# Supplementary Note: Heavy- and light-chain mutations at the helical face of a HigA family antidote protein

## The aspartate at the centre of the site

An aspartate on a helix of the target lay at the heart of this interface, gripped by the heavy chain of an antibody Fv. The target was a bacterial addiction module antidote protein of the HigA family, whose members neutralise a partner toxin. Structures and outcomes alike were computed, not measured, so every effect on binding below is a prediction.

Target sequence: MDKELADIHPGEILFEDFLKPMNLSAYKLAKDTKIDPKRISDIVHGRRAISVDTALRFSQYFGNSAEFWLNIQNHFDLEQKKKELKKELKEIRRFIPIEKAS

Starting design, heavy and light chains: VH: EVKLVESGGGLVKPGGSLKLSCAASGFNLGGNVMSWVRQTPEKRLEWVATIYQVTGATYSLDSVKGRFTFFRDNARNTLYLQMSSLRSEDTAMYFCSRTSPGSYLVYWGQGTLVTVSS VL: DVLMTQTPLSLPVGLGDQASISCRSSQSLYSPWGYDKLEWYLQKPGQSPKLLIYKNSNRASGVPDRFSGSGSGTDFTLKISRVEAEDLGVYYCFQSYDNLNTFGGGTKLEIK

This is the structural model for those sequences.
């Protein structure tokens, strides 16, 4: 996932880089991967995260790694939390190890 | 660090052929979406093609279909653009770019110049 | 094919002035995701193009907040609130809504 682009939901990547270029519908994806169509719709529209189970099914279906899907999900979650917790994180002091003078 | 280096440009007569290279470092070319963009002497940018490596889909300008073909060599981490039946309107600086979802052209090489002139 | 019409072709401005660049598409770029598939790129003299704005209004990493994108559907505007010398170059809008992508014709920003 590129550091240059914040807030790209994995559902957008699924739609823009997989479904749209292949002319593949969300319904056919759901059918062929045996995932509930509501879950696929929720993922595509950014309402649901990609779980490990879904990542494995997508990996088998598209031929890429499950780690591809999980890494883009983790990146998105991390960037969203950084924004949400910006103030709180600034209040956490860096741990500083105690050193003895030599 | 992501880096793209284009090469293989040059001067060629109409009807000729050239093979452009896009050497990638800092990421694996396989599994990434790649695009070719060209800049004309008039400083217009033209999207040429997008290659979706995992899905096998390729989209390109109608004017280059049948004349431009796209290959990759994962062992060399290099994307190739084979151009044939070149025309004067193909004269441009050719860039490769690594894209992120659906054509965001985030990383660009420096470009390689193709001149088609009699 | 989606036609992208960009105005003006050349835009001379003074340092510190506001600059405004228009981009119009021949069809709506509004995606089911609730945003427009519209990007802005800047090419500074002697450099490769660089992504400036994506999703019409999101600044790419490292882009100063004096750059802003607005509009929707078919009409889009890039604004620079206080032009600096480093902002000169050619600005391009770009649509990624269709599988066949297109750039606008470019706007050359010049310091007068």
């Amino acid at each position: 996932m590129d550091k240059e682009l914040a807030d790209i939901h994995p559902g957008e990547i699924l739609f823009e880089d997989f479904l749209k270029p292949m002319n593949l519908s969300a319904y056919k994806l759901a059918k062929d991967t045996k995932i509930d169509p509501k879950r696929i719709s929720d993922i595509v529209h950014g309402r649901r995260a990609i779980s490990v189970d879904t990542a494995l099914r997508f990996s088998q279906y598209f031929g890429n790694s499950a780690e591809f899907w999980l890494n883009i999900q983790n990146h998105f979650d991390l960037e969203q939390k950084k924004k949400e917790l910006k103030k709180e994180l600034k209040e956490i002091r860096r741990f500083i190890p105690i050193e003895k003078a030599s | 660090e992501v880096k793209l280096v284009e090469s293989g440009g040059g001067l060629v007569k109409p009807g000729g052929s050239l093979k452009l290279s896009c050497a990638a470092s800092g990421f694996n070319l396989g599994g990434n979406v790649m695009s070719w963009v060209r800049q004309t002497p008039e400083k217009r940018l033209e999207w040429v093609a997008t290659i979706y490596q995992v899905t096998g889909a390729t989209y390109s300008l109608d004017s280059v279909k049948g004349r431009f073909t796209f290959f990759r060599d994962n062992a060399r981490n290099t994307l190739y653009l084979q151009m044939s039946s070149l025309r004067s309107e193909d004269t441009a600086m050719y860039f490769c770019s690594r894209t992120s979802p659906g054509s965001y052209l985030v990383y660009w090489g420096q470009g390689t110049l193709v001149t088609v002139s009699s | 094919d989606v036609l992208m019409t960009q105005t003006p072709l050349s835009l001379p401005v003074g340092l510190g002035d506001q600059a405004s660049i228009s981009c119009r598409s021949s069809q709506s770029l509004y995606s089911p995701w609730g945003y427009d598939k519209l990007e802005w790129y800047l090419q500074k003299p002697g450099q490769s193009p660089k992504l400036l704005i994506y999703k019409n209004s999101n600044r790419a990493s490292g882009v100063p907040d004096r750059f802003s994108g607005s509009g929707s559907g078919t009409d889009f505007t890039l604004k620079i609130s206080r032009v600096e010398a480093e902002d000169l170059g050619v600005y391009y809008c770009f649509q990624s809504y269709d599988n066949l992508n297109t750039f606008g014709g470019g706007t050359k920003l010049e310091i007068k």

Numbering is sequential along each chain. Binder residues are marked heavy or light; unmarked residues belong to the target.

The central aspartate was Asp17. Heavy Val33 and Tyr52 lay against it, and the backbone of heavy Gly102 hydrogen-bonded to it. Nearby, Phe18, Pro21 and Met22 offered a greasy surface, while Asp2, Glu4, Glu12 and Glu16 made much of the remaining site acidic.

## Light chain at Leu5 and Lys20

The first step combined two light-chain mutations, Y54L and Y97P. Framework Tyr54 had no steady contact with the target, whereas Tyr97, in CDR-L3, hydrogen-bonded to Lys20 through its backbone. The double variant was likely to bind the target less avidly than the best design so far, which was still the starting design. Leu54 only grazed Leu5, and Pro97 lost the hydrogen bond to Lys20. Proline's restricted backbone may have contributed, though the two mutations were not separated.

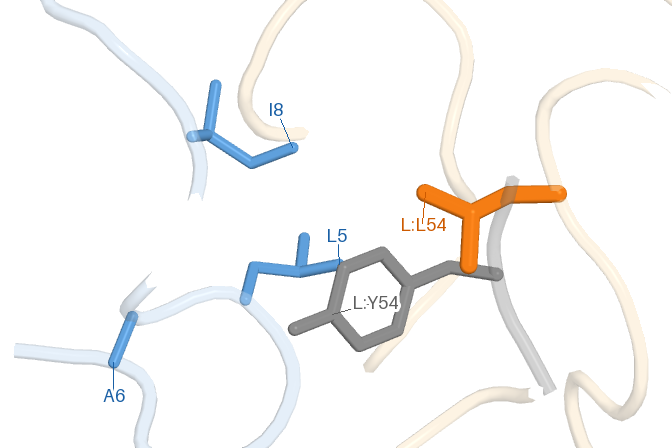
Light Y54L near target residues Leu5, Ala6 and Ile8, with the old side chain in gray, the new one in orange and the target's residues in blue. These views use one predicted model apiece and draw its polar contacts as dashes; some don't hold up in repeat predictions, and the text doesn't count them.

## Heavy chain at Asp17 and Pro21

The next step was heavy Y52H, in CDR-H2. Tyr52 had rested against both Asp17 and Pro21. A note on Y52H: predicted binding went down, and the starting design was kept. His52 still touched Pro21 but no longer Asp17, and the salt bridge from heavy Arg98 to Asp2 was also lost. The smaller ring probably covered less of the target.

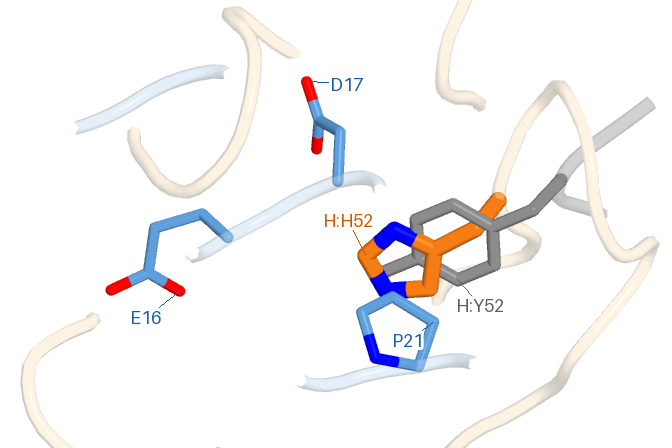
Heavy Y52H near target residues Glu16, Asp17 and Pro21.

Heavy V33F followed, in CDR-H1, where Val33 had sat against Asp17. V33F was predicted to weaken binding, so the starting design stayed in place. Phe33 touched Phe18 as well as Asp17, but heavy Tyr52 lost Asp17, heavy Thr55 lost Phe18 and heavy Pro101 lost Ile8. The larger ring probably crowded its neighbours.

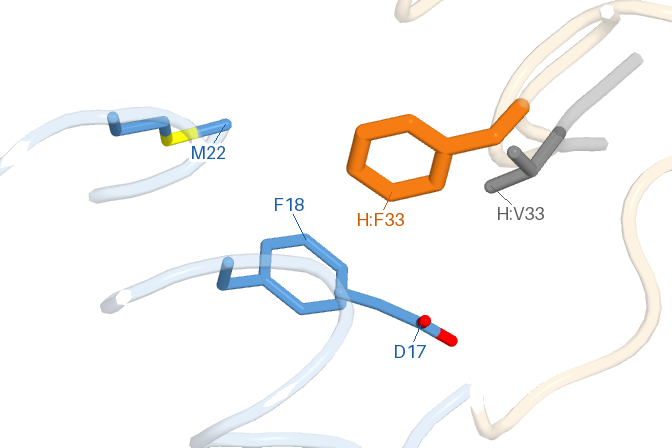
Heavy V33F near target residues Asp17, Phe18 and Met22.

## The rim: Asp2, Met22 and Glu4

Heavy Y107V changed the end of CDR-H3, where Tyr107 had lain against Asp2. The Y107V variant was likely to bind the target about as well as the best design so far, and it was not carried forward. The shorter Val107 made only slight contact with Asp2, which suggests that the tyrosine's contact there had contributed little.

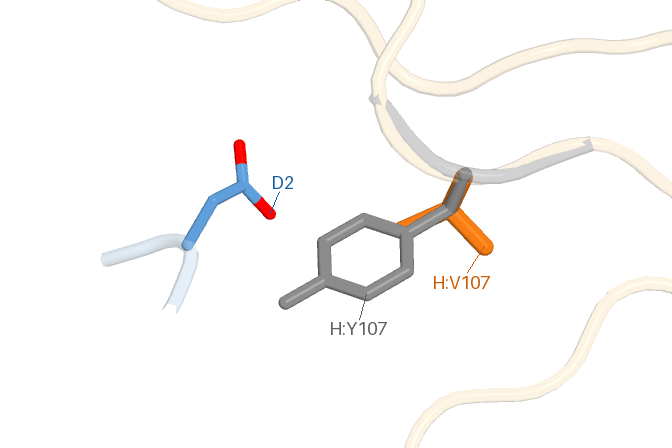
Heavy Y107V near target residue Asp2, with the old binder laid onto the new pose.

Heavy A57K came next, in CDR-H2. Ala57 had made only marginal contact with Pro21. A note on A57K: predicted binding went up, and this variant became the best design so far. Lys57 lay against Met22, and heavy Ser100 gained a hydrogen bond to Asp2. Lysine's long, partly greasy chain probably reached a surface that alanine could not.

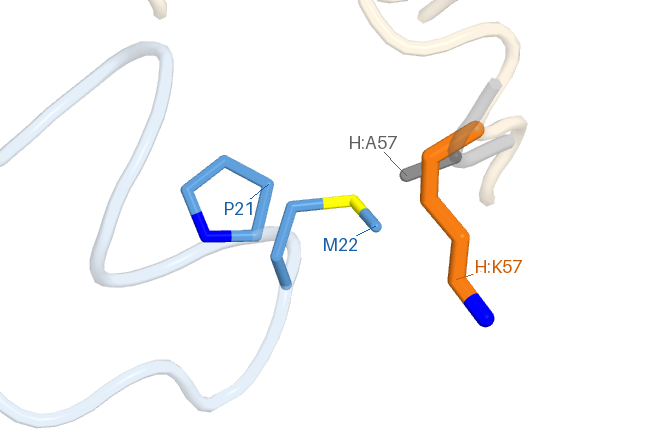
Heavy A57K near target residues Pro21 and Met22.

The following step, light A60G, altered a CDR-L2 residue that had only brushed Glu4. A60G was predicted to have no real effect on binding, and the A57K design was retained. Gly60 made a similarly faint contact with Leu5. Meanwhile heavy Arg98 and Ser100 exchanged Asp2 for Glu4, one acidic partner for another, which may explain the small net change.

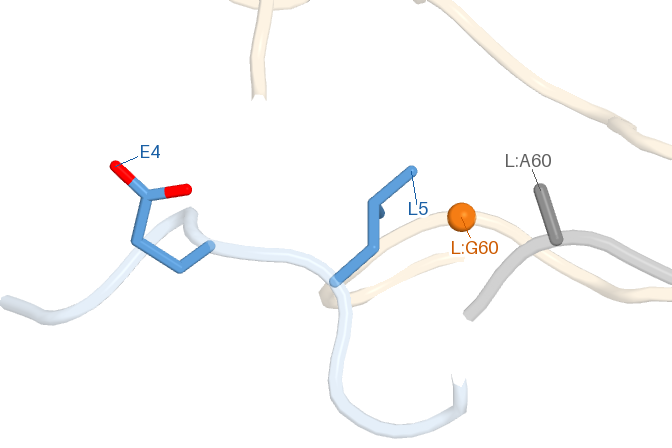
Light A60G near target residues Glu4 and Leu5.

## Asp17, Phe18 and the CDR-H3 loop

Heavy Y52E returned to the tyrosine that touched Asp17 and Pro21. The Y52E variant was likely to bind the target far less avidly than the best design so far, which remained A57K. Glu52 kept Pro21 but placed a negative charge close to Asp17, and repulsion between like charges is the probable reason. Heavy Val33 also lost Asp17, and heavy Lys57 lost Met22.

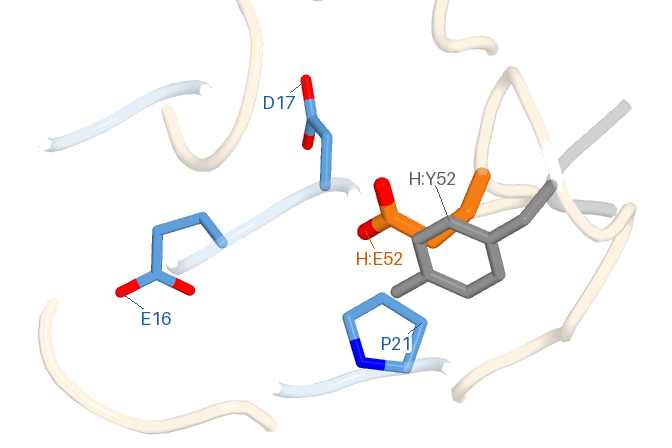
Heavy Y52E near target residues Glu16, Asp17 and Pro21.

Two heavy-chain mutations then came together: V54W, at a residue touching Phe18 and Asn64, and P101I, at one touching Ile8 and Ile13. A note on V54W with P101I: predicted binding went down, leaving A57K as the best design so far. Trp54 added Phe68, and Ile101 added Glu12 and Glu16, yet heavy Val33 lost Asp17 and heavy Lys57 lost Met22. The added bulk may have disturbed these neighbours, but the pair cannot be untangled.

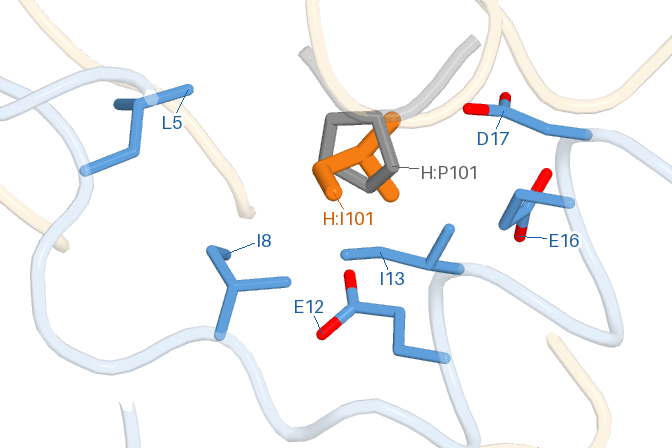
Heavy P101I near target residues Leu5, Ile8, Glu12, Ile13, Glu16 and Asp17.

The next step paired heavy S100Q with light S96M. Ser100 had touched and hydrogen-bonded to Asp2; Ser96 had bonded to Lys20 through its backbone. Together, S100Q and S96M were predicted to weaken binding, and A57K was kept. Met96 preserved its backbone bond, while Gln100 left Asp2 for Leu5. A polar side chain against a greasy one may have been a poor match, although the share of each mutation is unknown.

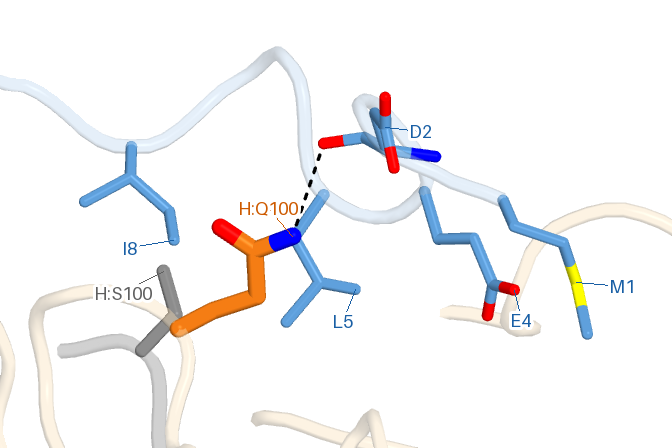
Heavy S100Q near target residues Met1, Asp2, Glu4, Leu5 and Ile8.

## Asp17 and the acidic pair Glu12 and Glu16

Heavy Y52I was then combined with light Y35R. Tyr52 still touched Asp17 and Pro21; light Tyr35, in CDR-L1, lay against Glu12 and hydrogen-bonded to Glu16. The double variant was likely to bind the target far less avidly than the best design so far, so A57K stood. Ile52 kept only Pro21, and Arg35 found no steady partner despite the acidic surroundings. Isoleucine's lack of a polar group may have suited Asp17 poorly, but the mutations were not tested apart.

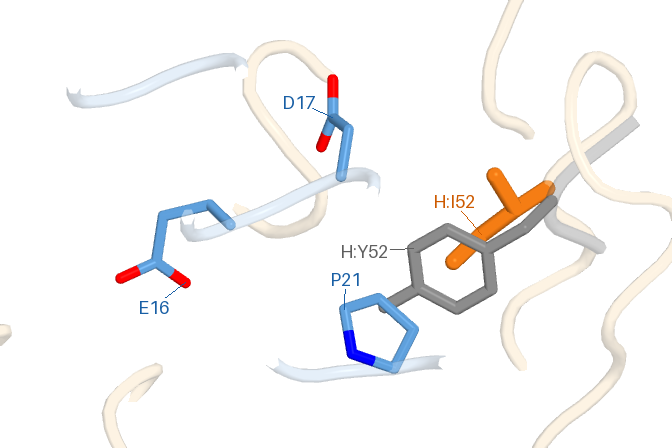
Heavy Y52I near target residues Glu16, Asp17 and Pro21.

Heavy K57Y and G102H formed the next pair. Lys57 had lain against Met22, and Gly102 had bonded to Asp17 through its backbone. A note on this pair: predicted binding went down, and A57K was retained. Tyr57 covered both Pro21 and Met22, and His102 hydrogen-bonded to Glu12 and touched Ile8, but the backbone bond to Asp17 was gone. Adding a side chain where glycine had none may have shifted the loop, though either mutation could be responsible.

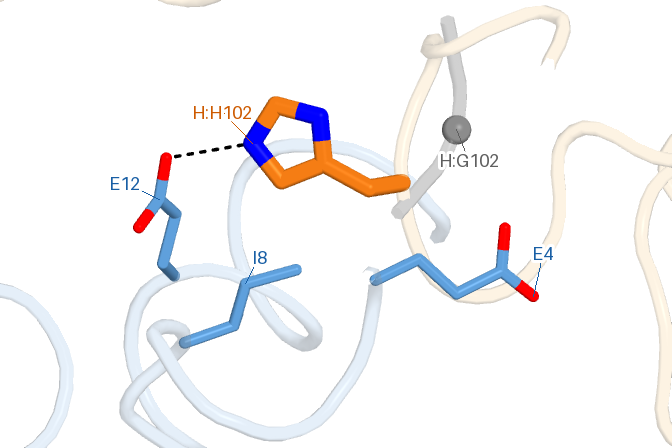
Heavy G102H near target residues Glu4, Ile8 and Glu12, with the old binder laid onto the new pose.

Light Y35N and A60S were introduced together, replacing the tyrosine at Glu12 and Glu16 and the alanine that skimmed Glu4. Y35N with A60S was predicted to leave binding essentially unchanged, and A57K was still carried forward. Asn35 reached no steady partner, and Ser60 made the same faint contact as alanine. The contacts lost with Tyr35 would suggest a cost; why none was predicted is unclear.

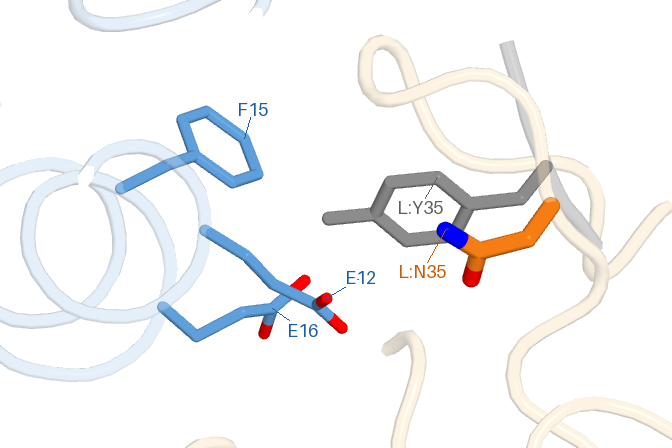
Light Y35N near target residues Glu12, Phe15 and Glu16.

## Lys20 and Pro21

Light S96T changed the CDR-L3 residue whose backbone bonded to Lys20. The S96T variant was likely to bind the target about as well as the best design so far, still A57K. Thr96 kept that bond. Because the contact ran through the backbone, a modest change of side chain probably mattered little.

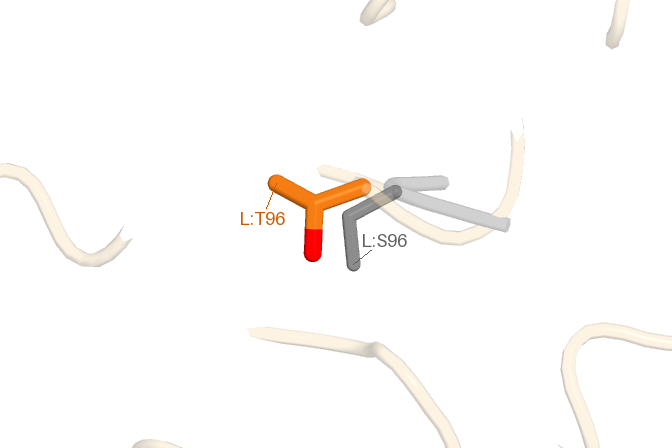
Light S96T, with no target residue close enough to be drawn.

Heavy Y52D and Y59K came next as a pair. Tyr52 had touched Asp17 and Pro21; the side chain of Tyr59 had hydrogen-bonded to the backbone of Pro21 and lain against it. A note on Y52D with Y59K: predicted binding went down sharply, and A57K was kept. The model did not settle on a reliable placement, so the new contacts are unknown. Asp52 would have brought a second negative charge towards Asp17, a likely but unisolated factor.

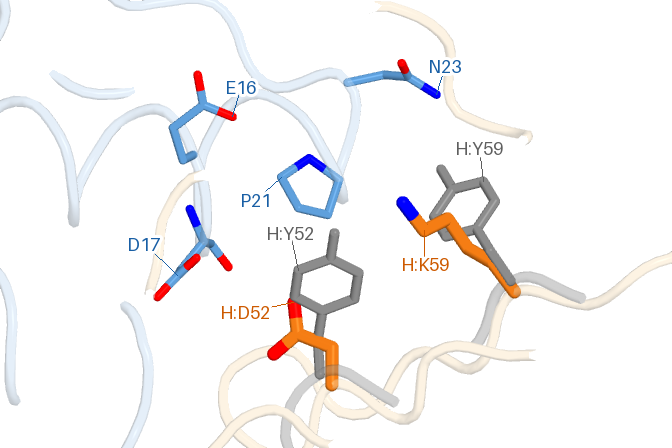
Heavy Y52D and Y59K near target residues Glu16, Asp17, Pro21 and Asn23, with the variant laid onto the earlier design's pose.

## Glu12, Val44 and the two chains' inner contacts

Light Y54L reappeared, now with light K55A. Tyr54 had lain against Leu5, its side chain hydrogen-bonding to the backbone of Ala6, and Lys55 had formed a salt bridge with Glu12. Together they were predicted to weaken binding greatly, so A57K remained the best design so far. Leu54 kept Leu5 but lost the hydrogen bond, and Ala55 touched nothing steadily. Loss of the charge pairing with Glu12 is a plausible reason, without excluding a share for Y54L.

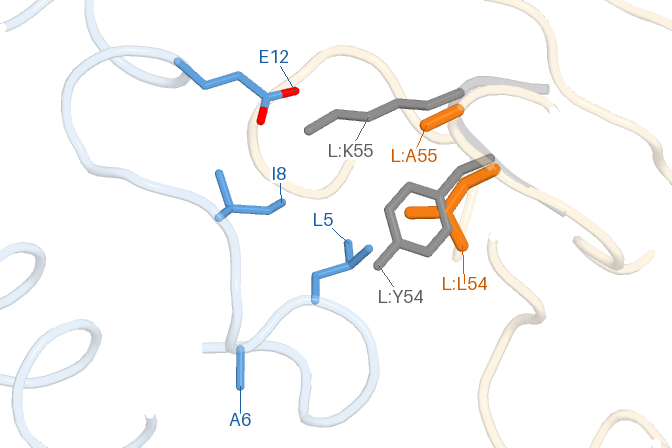
Light Y54L and K55A near target residues Leu5, Ala6, Ile8 and Glu12.

Heavy P101G was then joined to light W33F. Pro101 had touched Ile8 and Ile13, and Trp33 had touched Phe15, Val44 and His45. The double variant was likely to bind the target more avidly than the best design so far, and it replaced A57K while retaining that mutation. Phe33 kept all three of its partners; Gly101 made only light contact. Heavy Arg98 and Ser100 moved from Asp2 to Glu4. Glycine's flexibility may have helped the loop adjust, but neither mutation was tested alone.

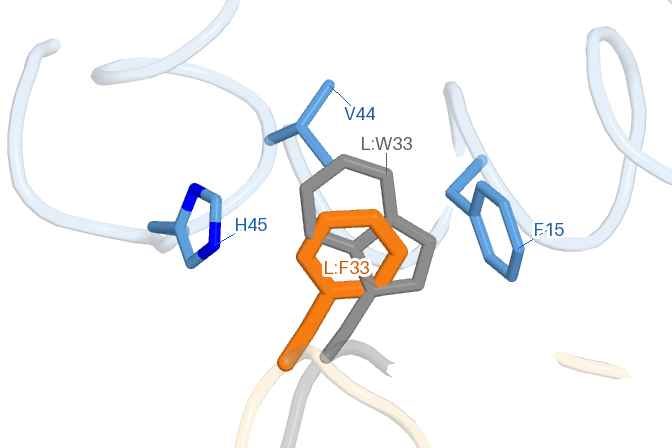
Light W33F near target residues Phe15, Val44 and His45.

## The final design

The last variant was the best overall, carrying heavy A57K and P101G with light W33F. Its binding was predicted to be far stronger than that of the starting design.

Final design, heavy and light chains: VH: EVKLVESGGGLVKPGGSLKLSCAASGFNLGGNVMSWVRQTPEKRLEWVATIYQVTGKTYSLDSVKGRFTFFRDNARNTLYLQMSSLRSEDTAMYFCSRTSGGSYLVYWGQGTLVTVSS VL: DVLMTQTPLSLPVGLGDQASISCRSSQSLYSPFGYDKLEWYLQKPGQSPKLLIYKNSNRASGVPDRFSGSGSGTDFTLKISRVEAEDLGVYYCFQSYDNLNTFGGGTKLEIK

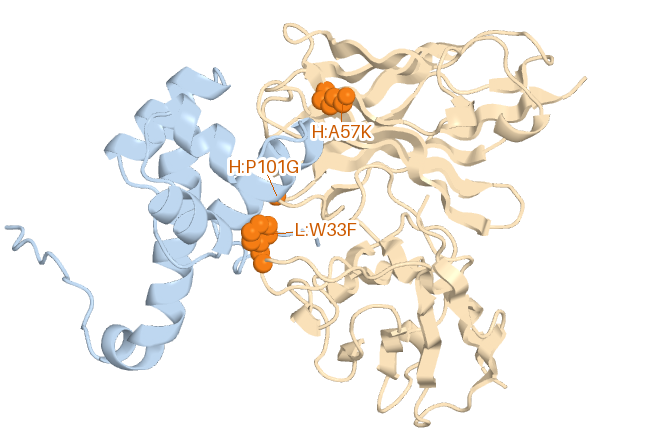
The whole final complex, with the target in pale blue, the binder in pale orange and the side chains that differ from the start as orange spheres.

## What this target wants from a binder

The predictions favor tyrosine at heavy 52, where it spans Asp17 and Pro21. Every replacement tried there fared worse, and acidic ones look especially unsuitable beside Asp17, although aspartate was tested only in a pair. Heavy 33 favors compact valine over phenylalanine. At heavy 57, a long lysine reaching Met22 was the clearest single gain.

In CDR-H3, the predictions lean towards glycine at 101 and 102, but both positions were tested only in pairs. On the light chain, an aromatic residue at 33 suits Phe15, Val44 and His45, and phenylalanine served at least as part of a better pair. Lysine at 55 appears valuable opposite Glu12, again with some doubt.

Other positions seem forgiving: light 60 accepted glycine, light 96 accepted threonine, and heavy 107 accepted valine in the starting design. Above all, the predictions advise against negative charge near Asp17 and against bulk that costs neighbouring residues their contacts.